Target, an HPt domain-containing protein from unclassified Betaproteobacteria: MIILHCYRSHRMPEAFETVVVPRELETLIPAFLANRGKELDALRAALAAANFTQLREIGHRMKGVGASYGFTRISSIGAQIESAARSLDRVALAGQIEAYAGHLRSVRVVYG

Starting nanobody: EVQLVESGGGLVQAGGSLRLSCVASGIKSDTAIIAWYRQPPGNERDWVATILLNRKVYADSVKGRFTVSRDNAKNTLYLQMNSLEPEDTATYYCWDEENDIWGQGTLVTVSS

Backbone model:
């Protein structure tokens, strides 16, 4: 197990964000997370295009998707994207989209 | 190729019941991740319930009154709505998260 020594210099130093997911959902989680990556790409594209309607709609769906899978941070970020899109607040939108990217990078799924 | 069609909406008095159907075509029913949403008049869509494999998750506002179920042989999801309140008045939609496809909606009106 020499991998640990080589990889210290290549790791991002950040805390994990643990999400406990019911074990029966385990087979769905890889696709769920892949879809969050597509969703992040869509958010970035919508912000670049100043498409506030699309930003609001994606944010609202993030609220429901987070609630459905038990990812409360996704729901919270979605709510803030939805609100910022209504206000046409590009700075808040950019901040929340990057928070989403950070969350997806740091999330650790545990099954229980 | 993927299509969702809702039905079963109508006018009902407060305290009454309705059962909505969502017929899915072009989707493998045993792996489908479909959620119910509702859009009250003049408002945005809100998440209502999701069925994930055999797991059922509900918004707090409908918990204990609404039940979601699936008939895989018919590729149909159901939303049983009991103890309806005027605040449940909305157009109800089903949504396929993976393909980002919505049905056309079915109107539920709950009179006092």
């Amino acid at each position: 197990m020499i991998i640990l020594h080589c990889y210290r210099s290549h790791r991002m130093p950040e805390a994990f964000e643990t999400v406990v997911v019911p074990r029966e959902l385990e087979t769905l989680i890889p696709a769920f997370l892949a879809n969050r990556g597509k969703e992040l790409d869509a958010l970035r594209a919508a912000l670049a295009a100043a498409n506030f309607t699309q930003l609001r709609e994606i944010g609202h769906r993030m609220k429901g998707v987070g609630a459905s899978y038990g990812f409360t941070r996704i729901s919270s970020i979605g709510a803030q994207i939805e609100s910022a899109a209504r206000s046409l607040d590009r700075v808040a939108l950019a901040g929340q989209i990057e928070a989403y990217a950070g969350h997806l990078r740091s999330v650790r799924v545990v099954y229980g | 190729e993927v299509q969702l069609v809702e039905s079963g909406g109508g006018l009902v008095q407060a305290g009454g019941s309705l059962r909505l159907s969502c017929v899915a075509s072009g989707i493998k029913s045993d792996t489908a991740i479909i959620a119910w949403y509702r859009q009250p008049p003049g408002n945005e869509r809100d998440w209502v319930a999701t069925i994930l494999l055999n797991r059922k998750v509900y918004a707090d506002s409908v918990k204990g009154r609404f039940t979601v179920s699936r008939d895989n042989a018919k590729n149909t999801l159901y939303l049983q709505m009991n103890s309806l309140e005027p605040e449940d008045t909305a157009t109800y939609y089903c949504w396929d998260e993976e393909n980002d496809i919505w049905g056309q909606g079915t109107l539920v009106t709950v009179s006092s």

The site was largely helical. The target's Leu25, Leu28, Val65 and Tyr69 offered nonpolar surface, while its Arg36, Arg56, Arg61 and Arg86 supplied positive charge. Numbering runs sequentially along each chain, not by an antibody scheme. All structures and binding outcomes here were computed, and none was measured in an assay.

Each round edited the template, meaning the best design so far, initially the starting nanobody.

## Round 1

Thr50 to Ile and Arg55 to Gln in CDR2, with Asp100 to Trp in CDR3, were predicted to impair binding severely. Ile could not reproduce Thr50's hydrogen bond to target Ser68, nor Trp the salt bridge to target Arg61. No reliable pose emerged to show what replaced them.

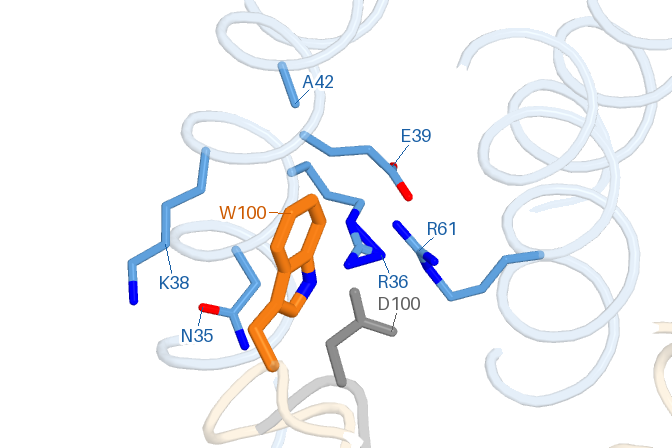
Asp100 to Trp near target Arg36, Glu39 and Arg61, with the old side chain gray, the new one orange and target residues blue. Dashes in these pictures mark polar contacts in a single prediction; a bond that most other predictions lack is treated as absent in the text.

## Round 2

With Thr31 to Asp and Ile33 to Leu in CDR1, plus Glu97 to Asp in CDR3, predicted affinity rose. Leu33 kept the packing on target Tyr69 and added Val65, perhaps fitting that nonpolar patch better. The shorter Asp97 still paired with target Arg36, and Asp31 grazed target Leu28. This became the template.

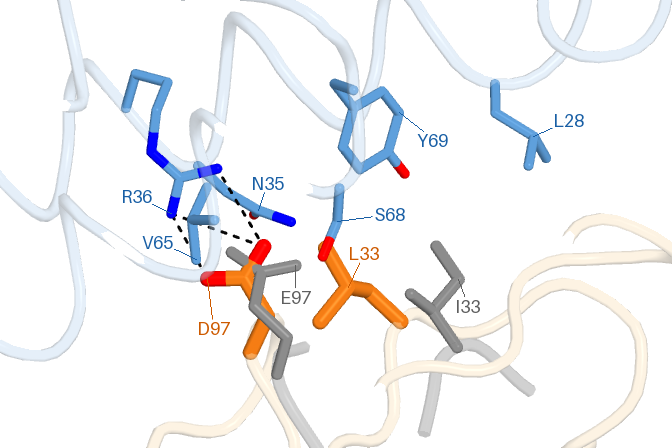
Glu97 to Asp and Ile33 to Leu, with target Arg36, Val65 and Tyr69.

## Round 3

Thr50 to Phe, Asp97 to Gln and Asp100 to Tyr were predicted to be strongly deleterious. The complex could not be modelled with confidence, but removing the acids paired with target Arg36 and Arg61 may have contributed.

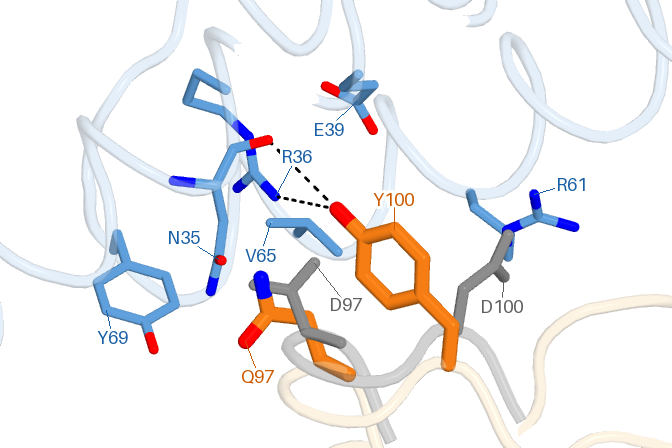
Asp97 to Gln and Asp100 to Tyr, with target Arg36 and Arg61.

## Round 4

Leu33 to Tyr, Leu52 to Ile and Asp97 to Pro sent computed binding sharply down. Tyr33 added packing on target Ser68, but Ile52 in CDR2 lost target Leu28, and Pro97 gave up the Arg36 salt bridge. The losses apparently outweighed the gain.

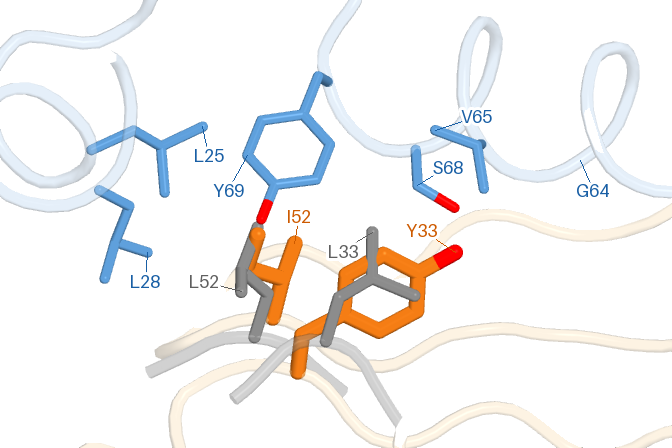
Leu52 to Ile and Leu33 to Tyr, with target Leu25, Leu28, Ser68 and Tyr69.

## Round 5

Asp31 to Gln, Leu53 to Val and Asp97 to Lys were expected to reduce affinity greatly. Lys97 put a positive charge beside target Arg36, probably turning attraction into repulsion. Both Gln31 and the smaller Val53 in CDR2 lost touch with target Leu28.

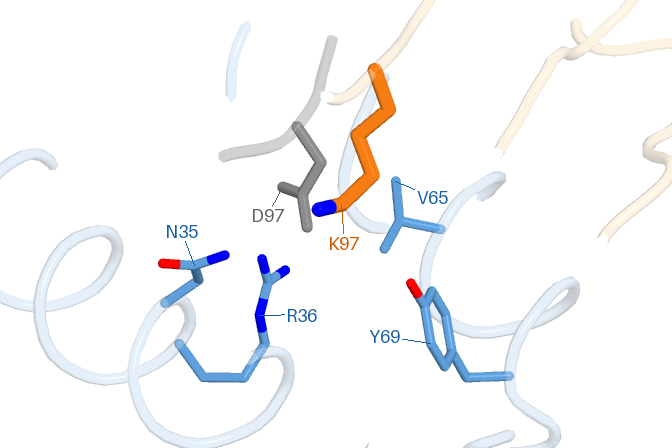
Asp97 to Lys, with target Arg36 and Val65.

## Round 6

After Leu52 to Arg, Asp97 to Glu and Glu98 to Asp, predicted affinity fell steeply. Glu97 retained target Arg36, and both new acids hydrogen-bonded to target Asn35. Arg52 kept its packing and hydrogen-bonded to target Tyr69, though a charge among leucines may have been costly. The nanobody's Trp102 also left target Arg61.

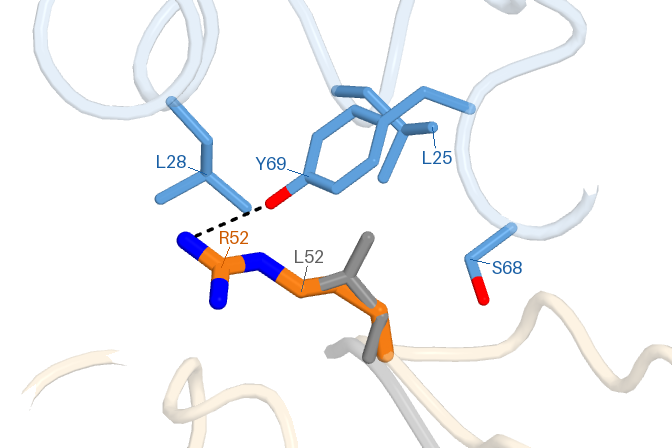
Leu52 to Arg, with target Leu25, Leu28 and Tyr69.

## Round 7

Leu52 to Ile, Arg55 to Gln and Asp97 to Phe were predicted to impair binding badly. Gln55 gained a hydrogen bond to target Glu24, but Ile52 again lost target Leu28. Phe97 traded its salt bridge for packing on target Val65 and Tyr69, while the nanobody's framework lost contacts with target His60.

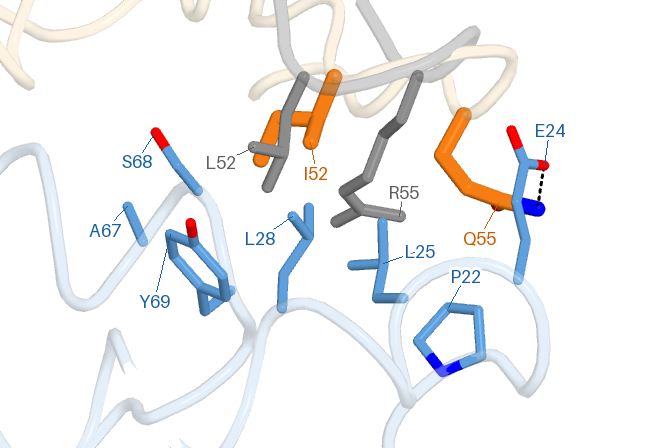
Arg55 to Gln and Leu52 to Ile, with target Glu24, Leu25 and Leu28.

## Round 8

Val57 to Leu, Trp95 to His and Asp97 to Trp lowered predicted affinity. In CDR3, His95 no longer reached target Val65. Trp97 covered that residue, and the nanobody's Glu98 took over target Arg36, possibly limiting the damage. Leu57 in CDR2 rested on target Ala67.

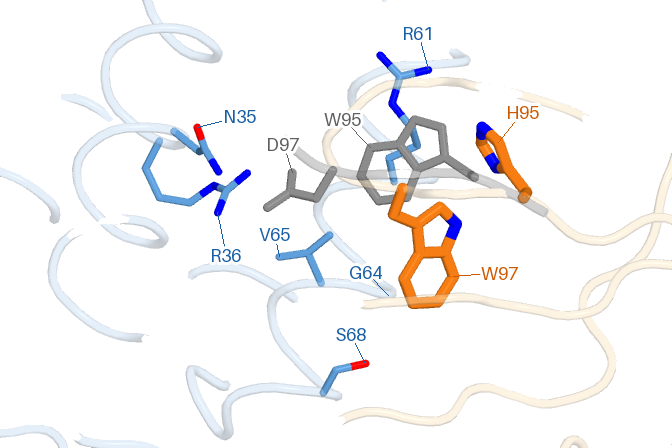
Asp97 to Trp and Trp95 to His, with target Arg36, Arg61 and Val65.

## Round 9

Arg55 to Lys, Trp95 to Gln and Asp100 to Tyr were predicted to be highly deleterious. The pose was too uncertain to interpret, though the edits removed both the ring and the acid that had engaged target Arg61.

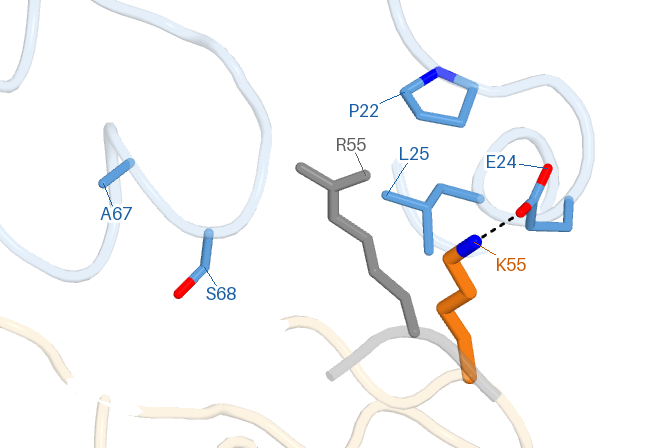
Arg55 to Lys, with target Glu24, Leu25 and Ser68.

## Round 10

With Leu33 to Phe, Leu53 to Trp and Trp95 to Val, computed binding dropped far below the template's. Phe33 shifted from target Val65 to Leu28, bulky Trp53 only brushed the target, and Val95 lost target Arg61 and Val65. The nanobody's unedited Asp97 also lost its salt bridge.

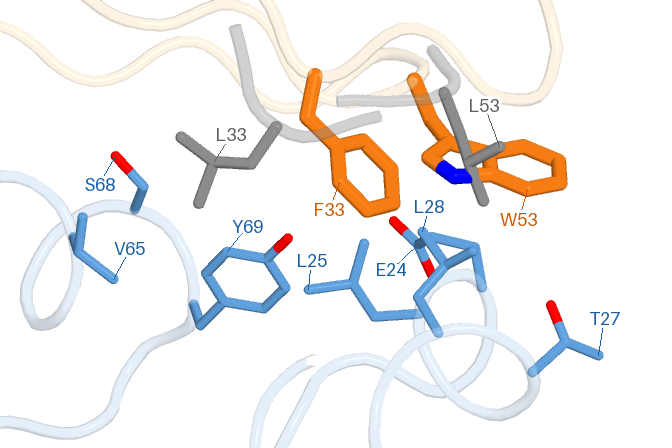
Leu33 to Phe and Leu53 to Trp, with target Leu25, Leu28 and Tyr69.

## Round 11

Leu33 to Tyr, Arg55 to Thr and Asp97 to Ala were expected to reduce affinity substantially. Tyr33 hydrogen-bonded to target Ser68 and Thr55 to target Glu24. These gains seemingly could not offset Ala97's lack of a partner and the loss of framework contacts with target His60.

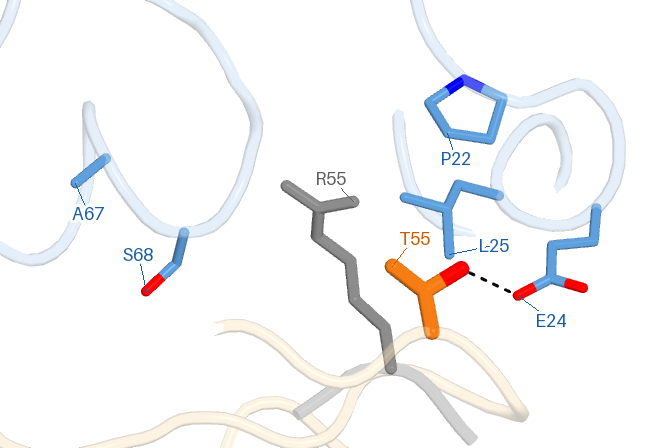
Arg55 to Thr, with target Glu24 and Leu25.

## Round 12

Asp31 to Ser, Leu52 to His and Asp97 to Gly brought a large fall in predicted affinity. No dependable pose was found. A polar ring may have suited target Leu25 and Leu28 poorly, and Gly offered target Arg36 no charge.

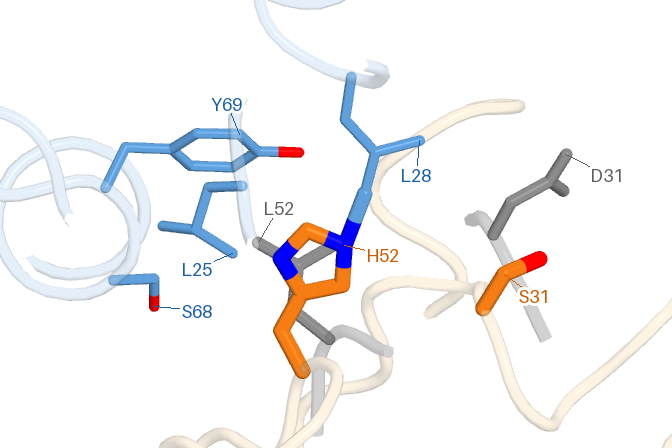
Leu52 to His and Asp31 to Ser, with target Leu25, Leu28 and Tyr69.

## Round 13

Lys56 to Thr, in CDR2, was predicted to be neutral. Neither side chain made lasting contact with the target, which probably explained the tolerance. The template kept Lys56.

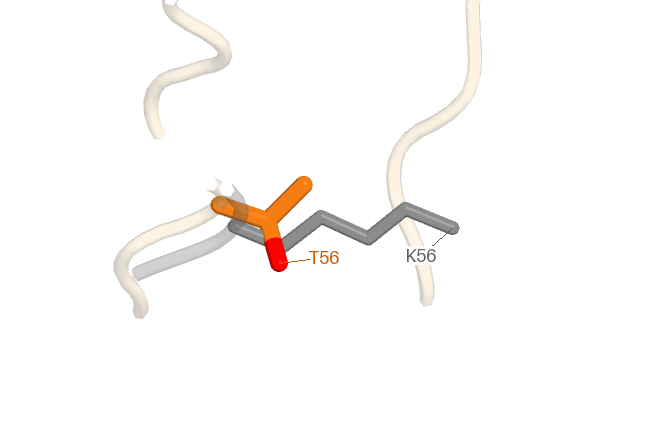
Lys56 to Thr, with no target residue near enough to draw.

## Round 14

Leu53 to Ile, Trp95 to Gln and Asp100 to Glu were predicted to impair binding heavily. Ile53 preserved the packing on target Leu25 and Leu28, so the likelier cause lay in CDR3. There, Gln95 lost target Val65, and both it and Glu100 merely skimmed target Arg61.

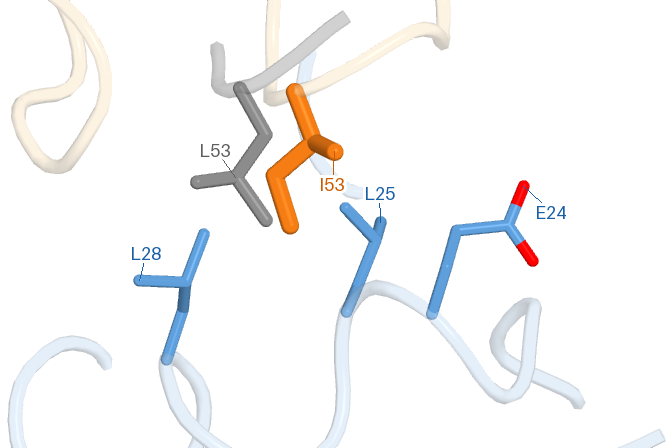
Leu53 to Ile, with target Glu24, Leu25 and Leu28.

## Round 15

Ala32 to Gly, in CDR1, was expected to enhance affinity. Ala had made no steady contact, whereas Gly lightly touched target Leu28 and Tyr69, and the nanobody's Leu52 gained target Ser68. Removing the methyl group may have let the loop settle closer. The edit joined the template.

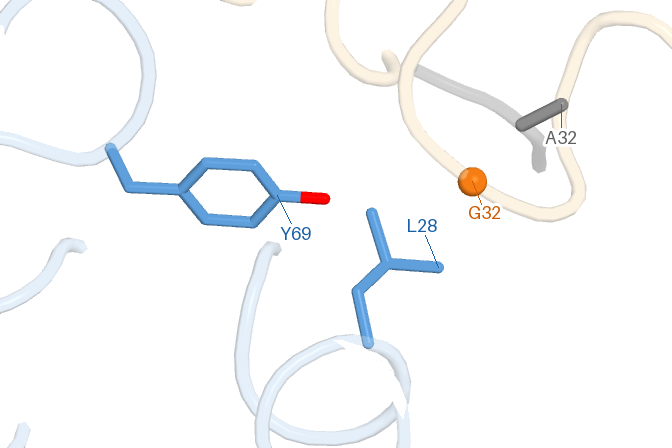
Ala32 to Gly, with target Leu28 and Tyr69.

## Round 16

Val57 to Asp, Glu98 to Asn and Asp100 to Asn were predicted to improve binding. Asn98 exchanged a backbone hydrogen bond to target Lys38 for a hydrogen bond to target Asn35, and the nanobody's Arg55 gained a salt bridge to target Glu24. These gains may have outweighed looser contact with target Ser68 and the loss of Asp100's salt bridge to Arg61. All three edits were carried forward.

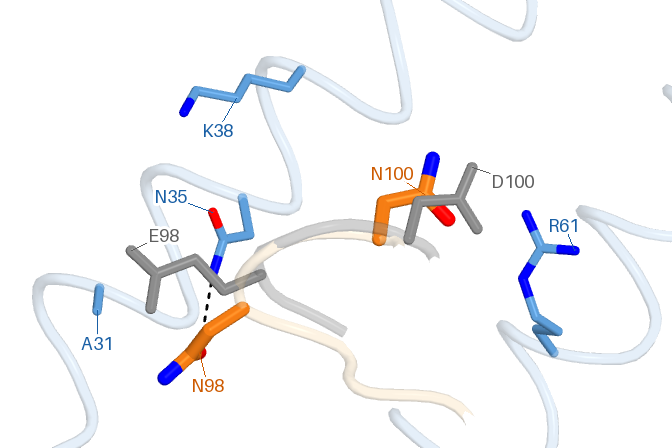
Glu98 to Asn and Asp100 to Asn, with target Asn35, Lys38 and Arg61.

## Round 17

Leu53 to Ile, Asp57 to Pro and Asp97 to Gly drove computed binding far down. Without a trustworthy pose the cause stayed unclear, although Gly97 again removed the partner of target Arg36.

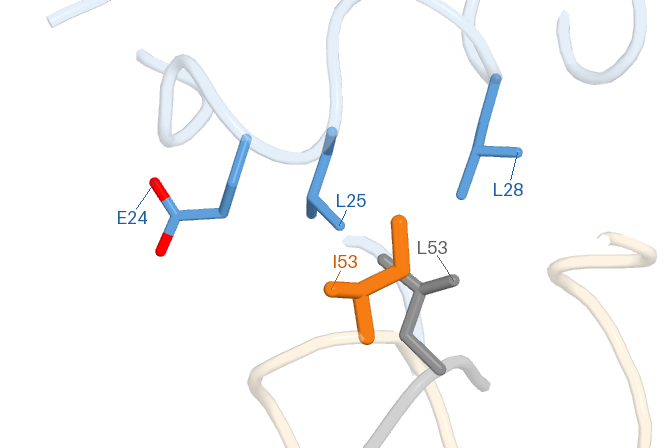
Leu53 to Ile, with target Glu24, Leu25 and Leu28.

## Round 18

Asp31 to Trp, Leu33 to Gln and Asp97 to Tyr were predicted to be very deleterious. Trp31 found no partner, and Gln33 swapped target Val65 for a hydrogen bond to Ser68. Tyr97 hydrogen-bonded to target Arg36 but could not balance its charge. The nanobody's Arg55 also lost target Glu24 and Leu25.

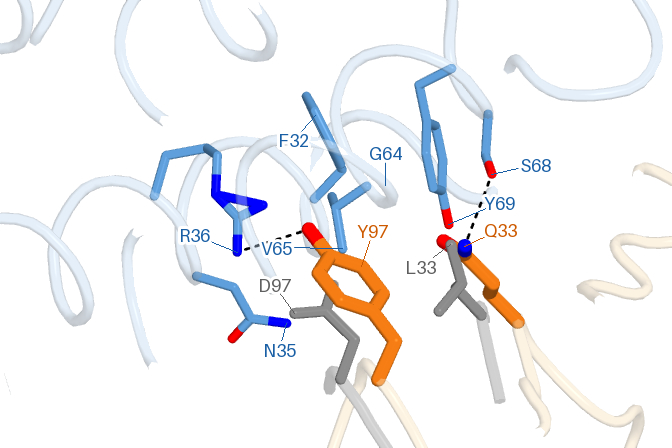
Asp97 to Tyr and Leu33 to Gln, with target Arg36, Val65 and Ser68.

## Round 19

Asp31 to Trp, Thr50 to His and Arg55 to Met left predicted affinity essentially unchanged. Trp31, like Asp, only grazed target Leu28. His50 hydrogen-bonded to target Ser68 and packed on Gly64, while Met55 kept target Leu25 but lost the Glu24 salt bridge. Gains and losses may have cancelled, and the template stayed.

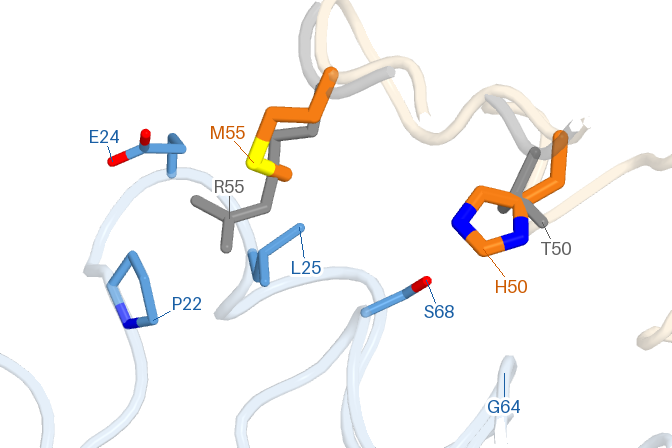
Arg55 to Met and Thr50 to His, with target Glu24, Leu25, Gly64 and Ser68.

## What the predictions favored

The best design came from round 16, with a confidently modelled interface and much higher predicted affinity than the start: EVQLVESGGGLVQAGGSLRLSCVASGIKSDDGLIAWYRQPPGNERDWVATILLNRKDYADSVKGRFTVSRDNAKNTLYLQMNSLEPEDTATYYCWDDNNNIWGQGTLVTVSS

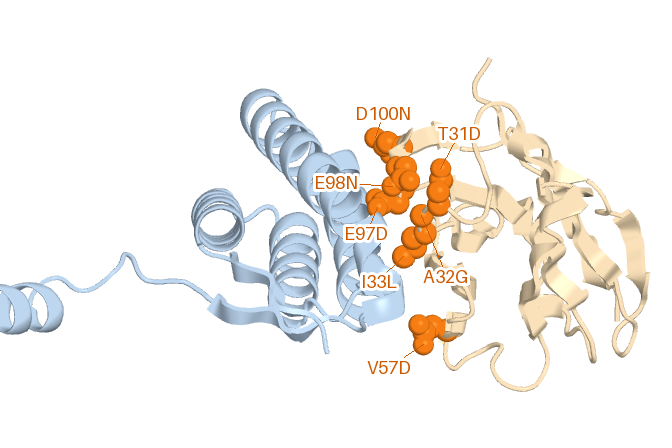
The final complex, target pale blue and nanobody pale orange, with side chains that differ from the start as orange spheres.

Most edits came in groups, so individual preferences were inferred. The predictions favored leucines at nanobody positions 33, 52 and 53 against the target's nonpolar patch, with Gly32 nearby. They also favored a large ring at 95 across target Arg61 and Val65, and a short acid at 97 facing target Arg36. The framework supported these, with Tyr37 and Trp47 on target His60, Trp102 on target Arg61, and Glu44 paired with target Arg56 and Arg86.

Around the edge, Asn98 hydrogen-bonded to target Asn35 and Arg55 paired with target Glu24. Positions 31, 55 and 56 tolerated some change, and the acid at 100 appeared dispensable.

The changes to avoid were those that accompanied falls in predicted affinity: removing or reversing the charge at 97, shrinking Trp95, placing aromatics at 100, and replacing the three leucines with bulkier, polar or beta-branched residues.